# Design review of a minibinder against a Chloroflexota DUF2267 protein

Target, a DUF2267 domain-containing protein from Chloroflexota: MTQTNATDLTDYYTTIRELGKLRTNKHAERWSEATLHTLALNLDRGTKQKLANALPEVLSAQLKRKFWLLHFRDKSLTCNEFQKITARRAGNTDESFARYPVIATFHGLKSFINDSLNDDVANTLSPELSQMWQDA

Starting minibinder, 92 residues: QTLAEQRLDKALEVFKRFGYTEEEFNEAKLNALDDGATIEEVAAQFSLVSTEARRLYAQGFSNREVLRRLKRYLEAKGYPADDLEFLDRRIQ

The predicted pose of the binder on its target:
Amino acid sequence: MTQTNATDLTDYYTTIRELGKLRTNKHAERWSEATLHTLALNLDRGTKQKLANALPEVLSAQLKRKFWLLHFRDKSLTCNEFQKITARRAGNTDESFARYPVIATFHGLKSFINDSLNDDVANTLSPELSQMWQDA
Amino acid sequence: QTLAEQRLDKALEVFKRFGYTEEEFNEAKLNALDDGATIEEVAAQFSLVSTEARRLYAQGFSNREVLRRLKRYLEAKGYPADDLEFLDRRIQ
Repeated sequence: MTQTNATDLTDYYTTIRELGKLRTNKHAERWSEATLHTLALNLDRGTKQKLANALPEVLSAQLKRKFWLLHFRDKSLTCNEFQKITARRAGNTDESFARYPVIATFHGLKSFINDSLNDDVANTLSPELSQMWQDA
Repeated sequence: QTLAEQRLDKALEVFKRFGYTEEEFNEAKLNALDDGATIEEVAAQFSLVSTEARRLYAQGFSNREVLRRLKRYLEAKGYPADDLEFLDRRIQ
């Protein structure tokens, strides 16, 4: 990835590594990708598109998925379910630990978006995830 | 009406038996198109699922049992279990 396109993601991944209690920026990359994949399951289509348009291209692409059957939205996704799915995608089965890098990723994503989109994301997420997003 | 549209209309009947509303089905279709699928690709994938589901319903299986068997069918076709978790929520 180069700086010629948009935002250098080093600061984003470093933030996630530090806040998410991860050892390396490569771990932060995996957790960020896994979190974005799982986030796309809960977002309505319009909010997902607004978020994808606001994010740097690498992160935007991770919200967009190639497996078409997964495009069914899961409106009732709980924090525990989110953490479980994300942990498995990140290569870790400890869903309790997943809370740290998930919250860190939510925090990092907020650095790319304005207050209006931040509110849109909070309003479209299921109640538990909305609270987690807001507290991040 | 195109062939893809006909296939999607038939698939909708099956996905409604799974418990999806028509709105949810159409949103999933549009979501896939937004992410770069062609309508033909969406129709093919939804038809893969709906054709197998119809076969299982014809054998007299309940919705719950159809969804369980369908998940195994897709795993055998190479879909990772993580990509099929949406079916788990419907199996309940």

The site centred on a target loop carrying hydrophobic F67, W68, L69, L70 and F72, along with H71. Around it lay charged target residues, including R45, K48, R73, D74 and R89. The starting binder set helix 2 against R45, K48 and H71, helix 3 against the loop, and helix 5 against the loop and the region around target R89.

All structures and outcomes here were computed, and none was checked by experiment. Each trial edited the template, meaning the best design so far, and was compared with it.

## Helices 2 and 5 around the target loop

The way I read the prediction, the first trial, N31E/D83L, was a non-event for binding. Binder E31 formed salt bridges with target K48 and R73, but gave up the asparagine's hydrogen bond to the H71 backbone. Binder L83 lost the aspartate's salt bridge to target R89 and settled against W68. Gains and losses may have cancelled, and the starting design remained the template.

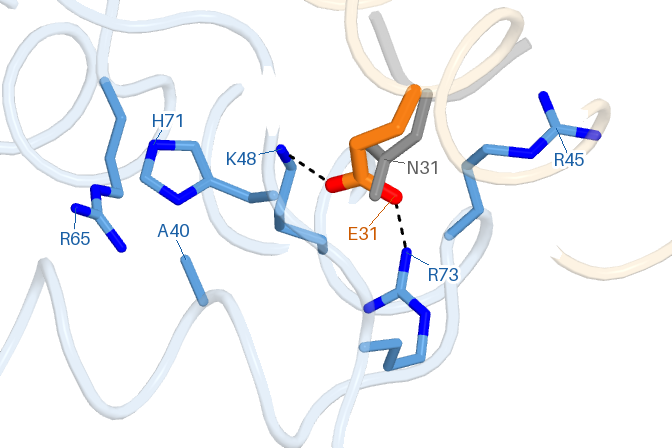
N31E near target R45, K48, H71 and R73, with the old side chain gray, the new one orange and target residues blue. The close-ups each come from a single predicted structure, whose polar contacts are dashed; only those that persist from model to model count as bonds in the text.

When A37M/D82E was introduced, the predicted verdict for binding was improvement. Binder A37 had touched target W68, whereas M37 reached K66 and H71. Binder D82 had only grazed the target, but E82 lay against target R89 and hydrogen-bonded to it through its own backbone. Longer reach plausibly helped at either position, and both edits entered the template.

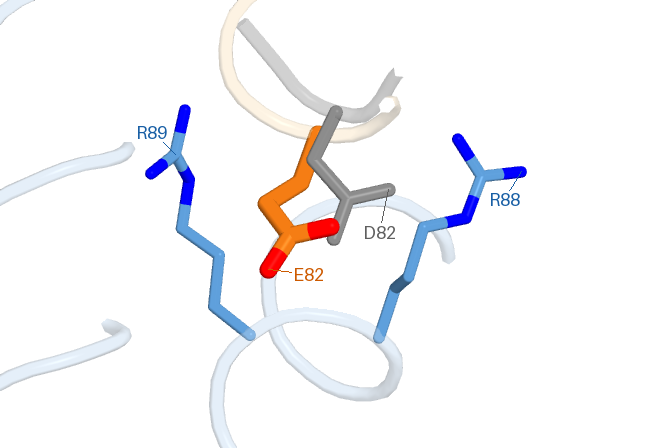
D82E beside target R88 and R89.

For this binder, D35F/E82A greatly hindered predicted binding. Binder F35 still lay against target K64 and H71, but could not keep the aspartate's salt bridge to K48 or hydrogen bond to H71. Binder A82 retained the contacts with target R89, so the loss of charge at 35 seemed the likelier cause.

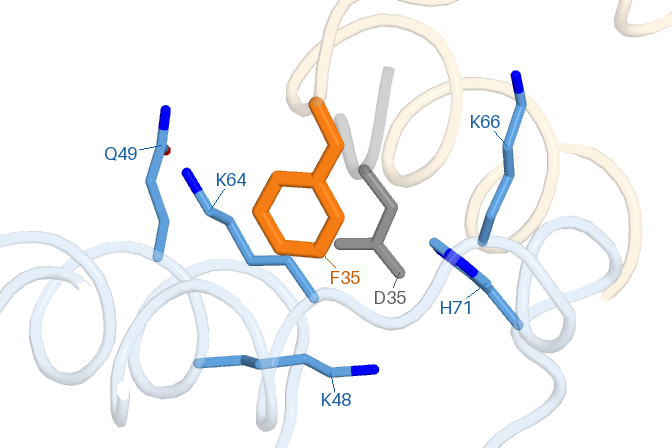
D35F among target K48, Q49, K64, K66 and H71.

With L30Y/D83Q engineered in, the target was predicted to find the binder a tighter partner. Binder Y30 rested on target R45 as the leucine had, and an aromatic ring can pair well with arginine. Binder Q83 stayed on target W68 and traded the salt bridge with target R89 for a hydrogen bond to the L69 backbone. Either edit could have supplied the gain, and both were carried forward.

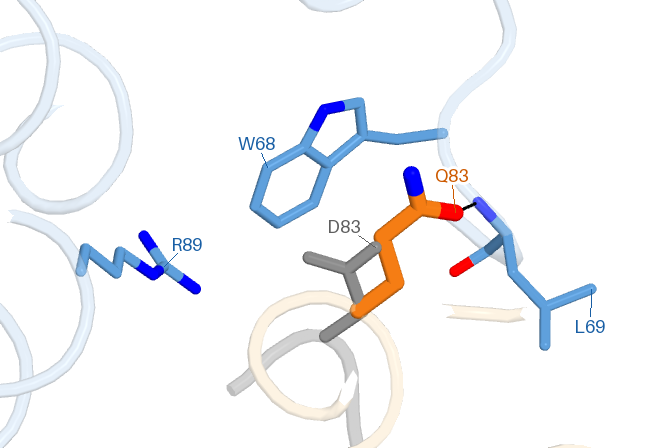
D83Q with target W68, L69 and R89.

On the matter of K10E/N31D, modelled binding improved. Binder N31 had touched target R45 and hydrogen-bonded to the H71 backbone. D31 formed salt bridges with target K48 and R73 and a hydrogen bond to H71, suggesting that a short acid suited this basic patch. Binder position 10 made no lasting contact before or after, though its charge reversal could have contributed from a distance. Both edits joined the template.

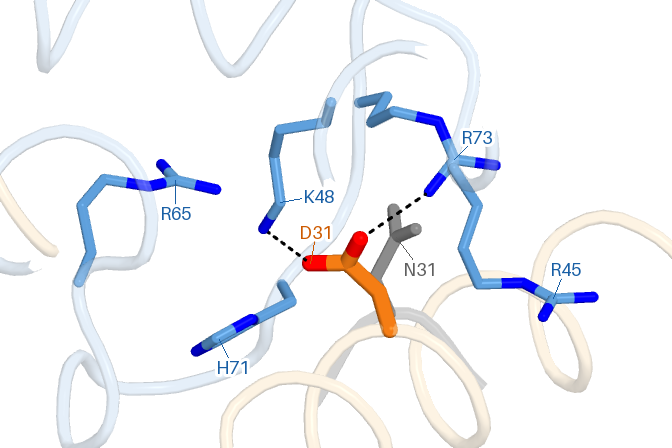
N31D among target R45, K48, H71 and R73.

## The polar rim and the packing beside it

After the binder underwent D34S/E85Q, its complex was predicted to form far less readily. Binder S34 hydrogen-bonded to target Q49 but lost the salt bridge to R45. Binder Q85 lost the bridge to target R89 and only brushed the surface. Neutral polar groups apparently could not replace the acid at one or both positions.

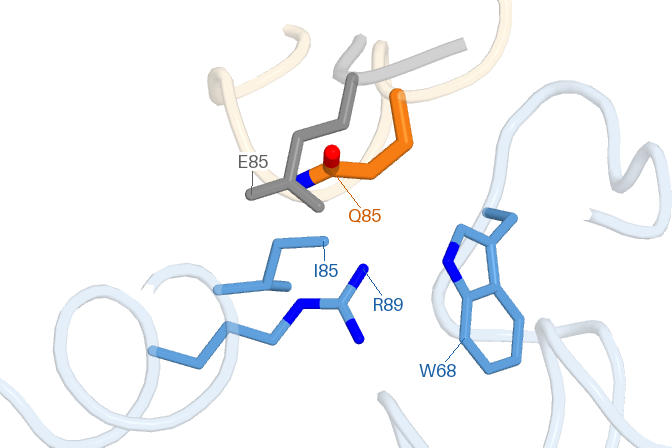
E85Q near target W68, I85 and R89.

As I saw it, E24L/V49L was a large loss for predicted binding. Binder position 24 hardly met the target in either form. Binder V49 had sat on target L69, whereas L49 met L70, and the salt bridge from binder E27 to target R45 disappeared. The larger side chain may have disturbed the fit against the loop, though removing an acid could also have mattered.

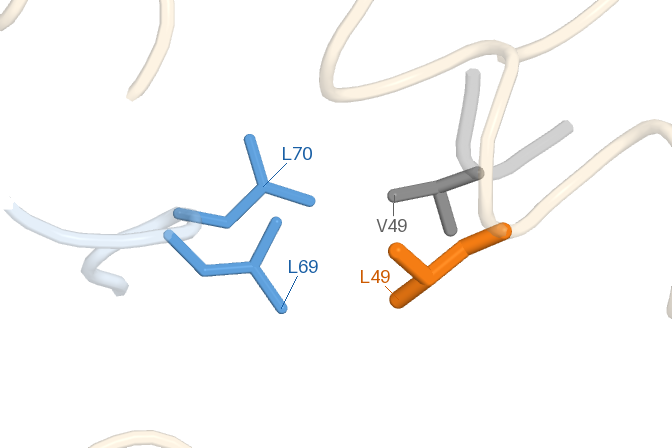
V49L beside target L69 and L70.

With D31E/M37A introduced, the computed verdict for binding was severe impairment. Binder E31 kept the salt bridges to target K48 and R73 but lost the hydrogen bond to H71. Binder A37 touched target L69, where the methionine had covered K66 and F67. Charge was unchanged, which pointed to side-chain length at one or both positions.

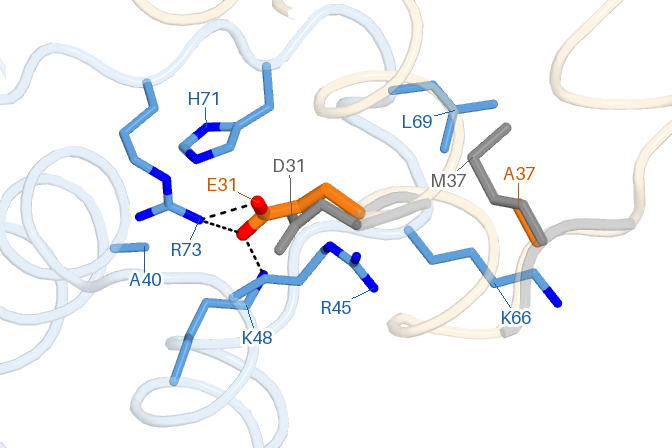
D31E/M37A with target R45, K48, K66, L69, H71 and R73.

For this binder, E27D/E85Q sharply hindered modelled binding. Binder D27 preserved the salt bridges to target R45 and R73, although neighbouring binder residues lost their packing against H71. Binder Q85 exchanged the bridge to target R89 for contact with I85. This repeat cast suspicion on E85Q, but it was never tested alone.

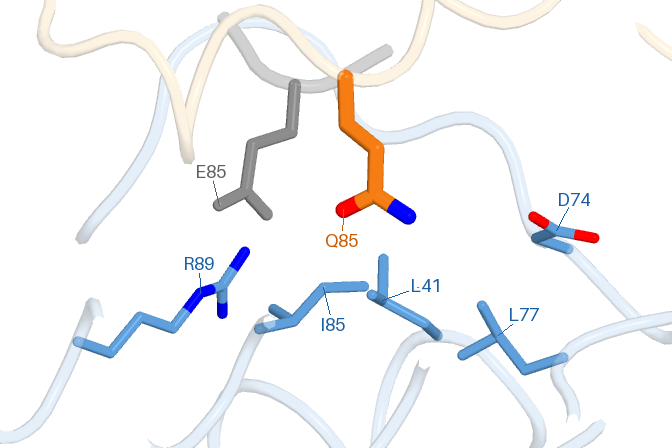
E85Q with target D74, L77, I85 and R89.

## The hydrophobic contacts around target F72

With Y20L/A28F built in, the target was expected to find the binder a far looser partner. In the template, binder Y20 and A28 both lay against target F72, and A28 also met H71. The variant could not be placed reliably, so its contacts offered no explanation. Crowding at 28 and loss of the aromatic ring at 20 were both plausible.

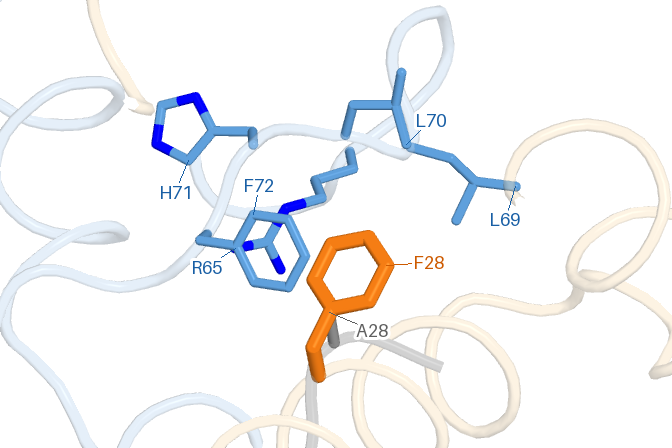
A28F near target L69, L70, H71 and F72.

As for F46K/Q83L, predicted binding suffered heavily. Binder F46 had nestled against target L70 and F72. K46 kept only L70 and brought a charge to a hydrophobic surface, which was probably costly. Binder L83 still met target W68, but lacked the glutamine's hydrogen bond to the L69 backbone.

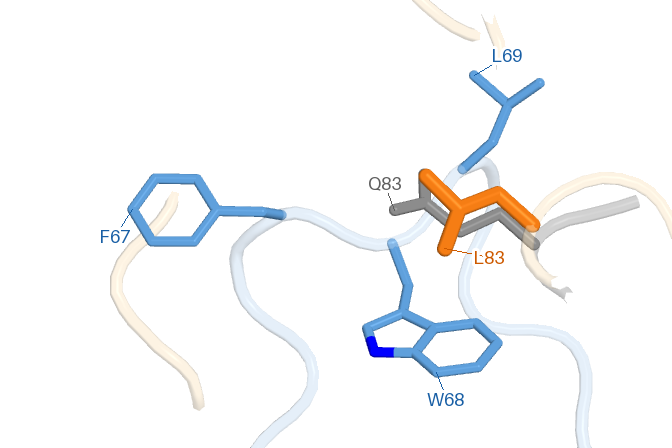
Q83L beside target F67, W68 and L69.

Once the binder underwent A28V/L84G, the complex was computed to form much less readily. The binder shifted on the target: V28 met target W68 and F72 instead of H71 and F72, and binder D31 also let go of H71. Binder G84 lost the leucine's faint contact with target L69. Extra bulk at 28, or a helix loosened by glycine, could have caused the shift.

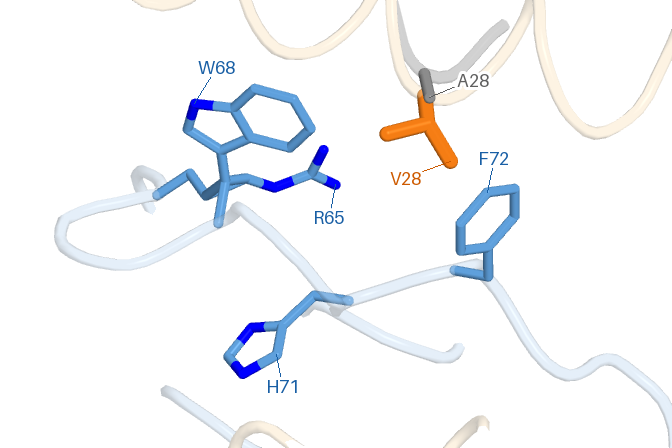
A28V among target R65, W68, H71 and F72.

## The salt bridges and their neighbours

To my eye, E27N/D35S was a major loss for predicted binding. Binder N27 still touched target R73 but no longer formed salt bridges with it or R45. Binder S35 met target K66, giving up the aspartate's bridge to K48 and hydrogen bonds to Q49 and H71. Stripping acids from opposite this basic patch was the likely cause.

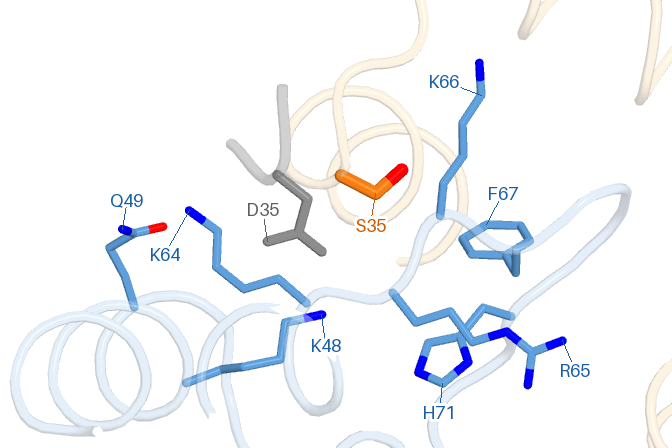
D35S with target K48, Q49, K64, K66 and H71.

When Y30K/R89Y was introduced, the modelled verdict for binding was a steep decline. Binder Y30 had rested on target R45, and binder R89 had paired with target D74. No dependable arrangement emerged for the variant, so repulsion between the new lysine and target R45, and loss of the D74 pairing, remained conjectures.

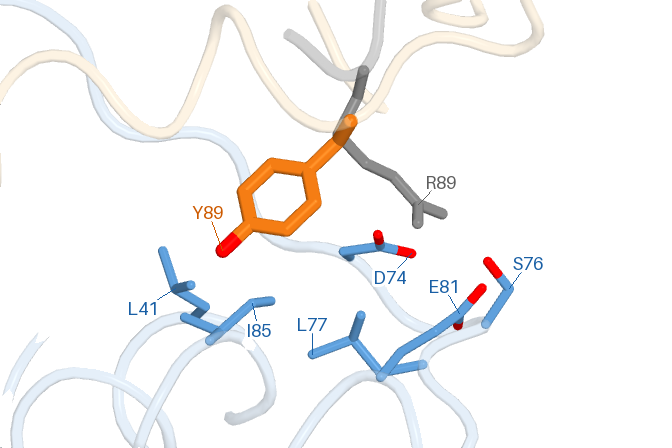
Binder R89Y near target D74, S76, L77, E81 and I85.

For this binder, D34H/G36W badly hindered expected binding. Binder D34 had bridged to target R45, while the backbone of G36 hydrogen-bonded to target K66. The new complex was too uncertain to interpret. Histidine removed a negative charge, and tryptophan may not have suited a turn that glycine allowed.

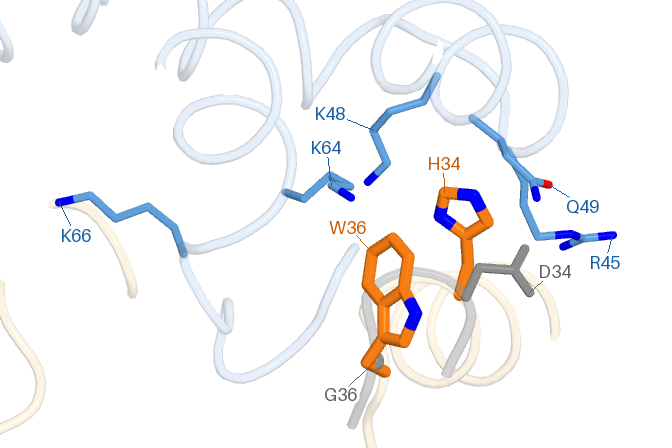
D34H/G36W near target R45, K48, Q49, K64 and K66.

With D35S/Y79L engineered in, the binder was predicted to be a much looser partner for the target. Binder D35 had engaged target K48, Q49 and H71, and binder Y79 had leaned on target L69. The variant's position on the target was unresolved, but the result agreed with the earlier replacements of D35.

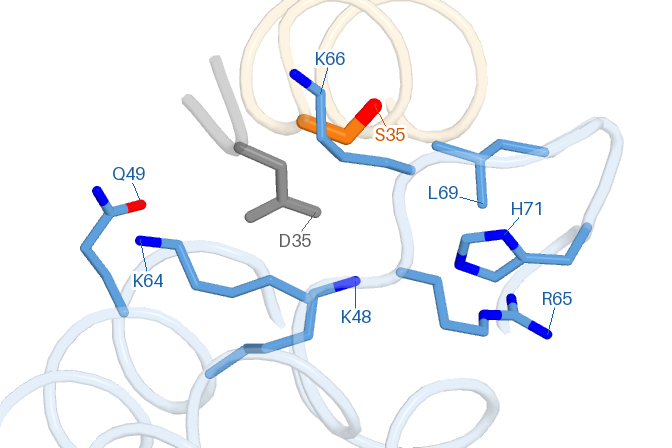
D35S near target K48, Q49, K66, L69 and H71.

## The whole interface

The best design was the template left by the fifth trial, carrying K10E/L30Y/N31D/A37M/D82E/D83Q. It was predicted to bind far better than the start, and its interface was modelled with confidence.

Final sequence: QTLAEQRLDEALEVFKRFGYTEEEFNEAKYDALDDGMTIEEVAAQFSLVSTEARRLYAQGFSNREVLRRLKRYLEAKGYPAEQLEFLDRRIQ

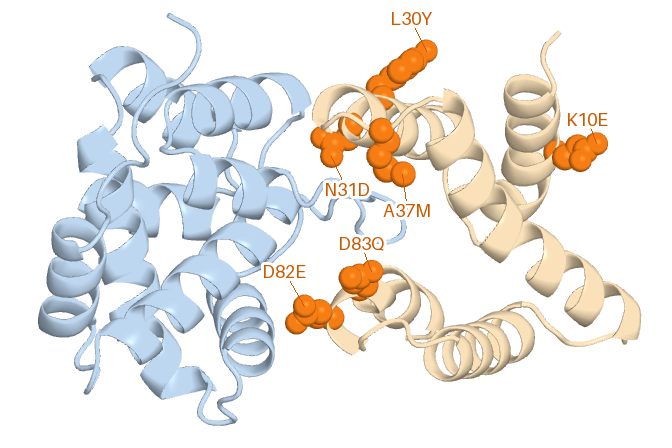
The final complex, with the target pale blue, the binder pale orange and side chains that differ from the start as orange spheres.

Because edits always came in pairs, preferences at single positions remained inferences. The predictions favored an acidic face on binder helix 2, with E27, D31, D34 and D35 opposite target R45, K48 and R73. Aspartate at 31 and 35 also hydrogen-bonded to target H71. On helix 5, they favored complementary charges: binder E85 against target R89, and binder R89 against target D74.

Against target L69, L70 and F72, the favored design kept hydrophobic binder F15, Y20, F46, V49, Y79 and F86, with a small alanine at 28. Binder Q45 and Q83 supplied amides for the loop's backbone, and binder Y30, M37 and E82 added packing around the edges.

The predictions argued against removing the interface acids, placing lysine at binder 30 or 46, enlarging binder A28, G36 or V49, and putting glycine into helix 5.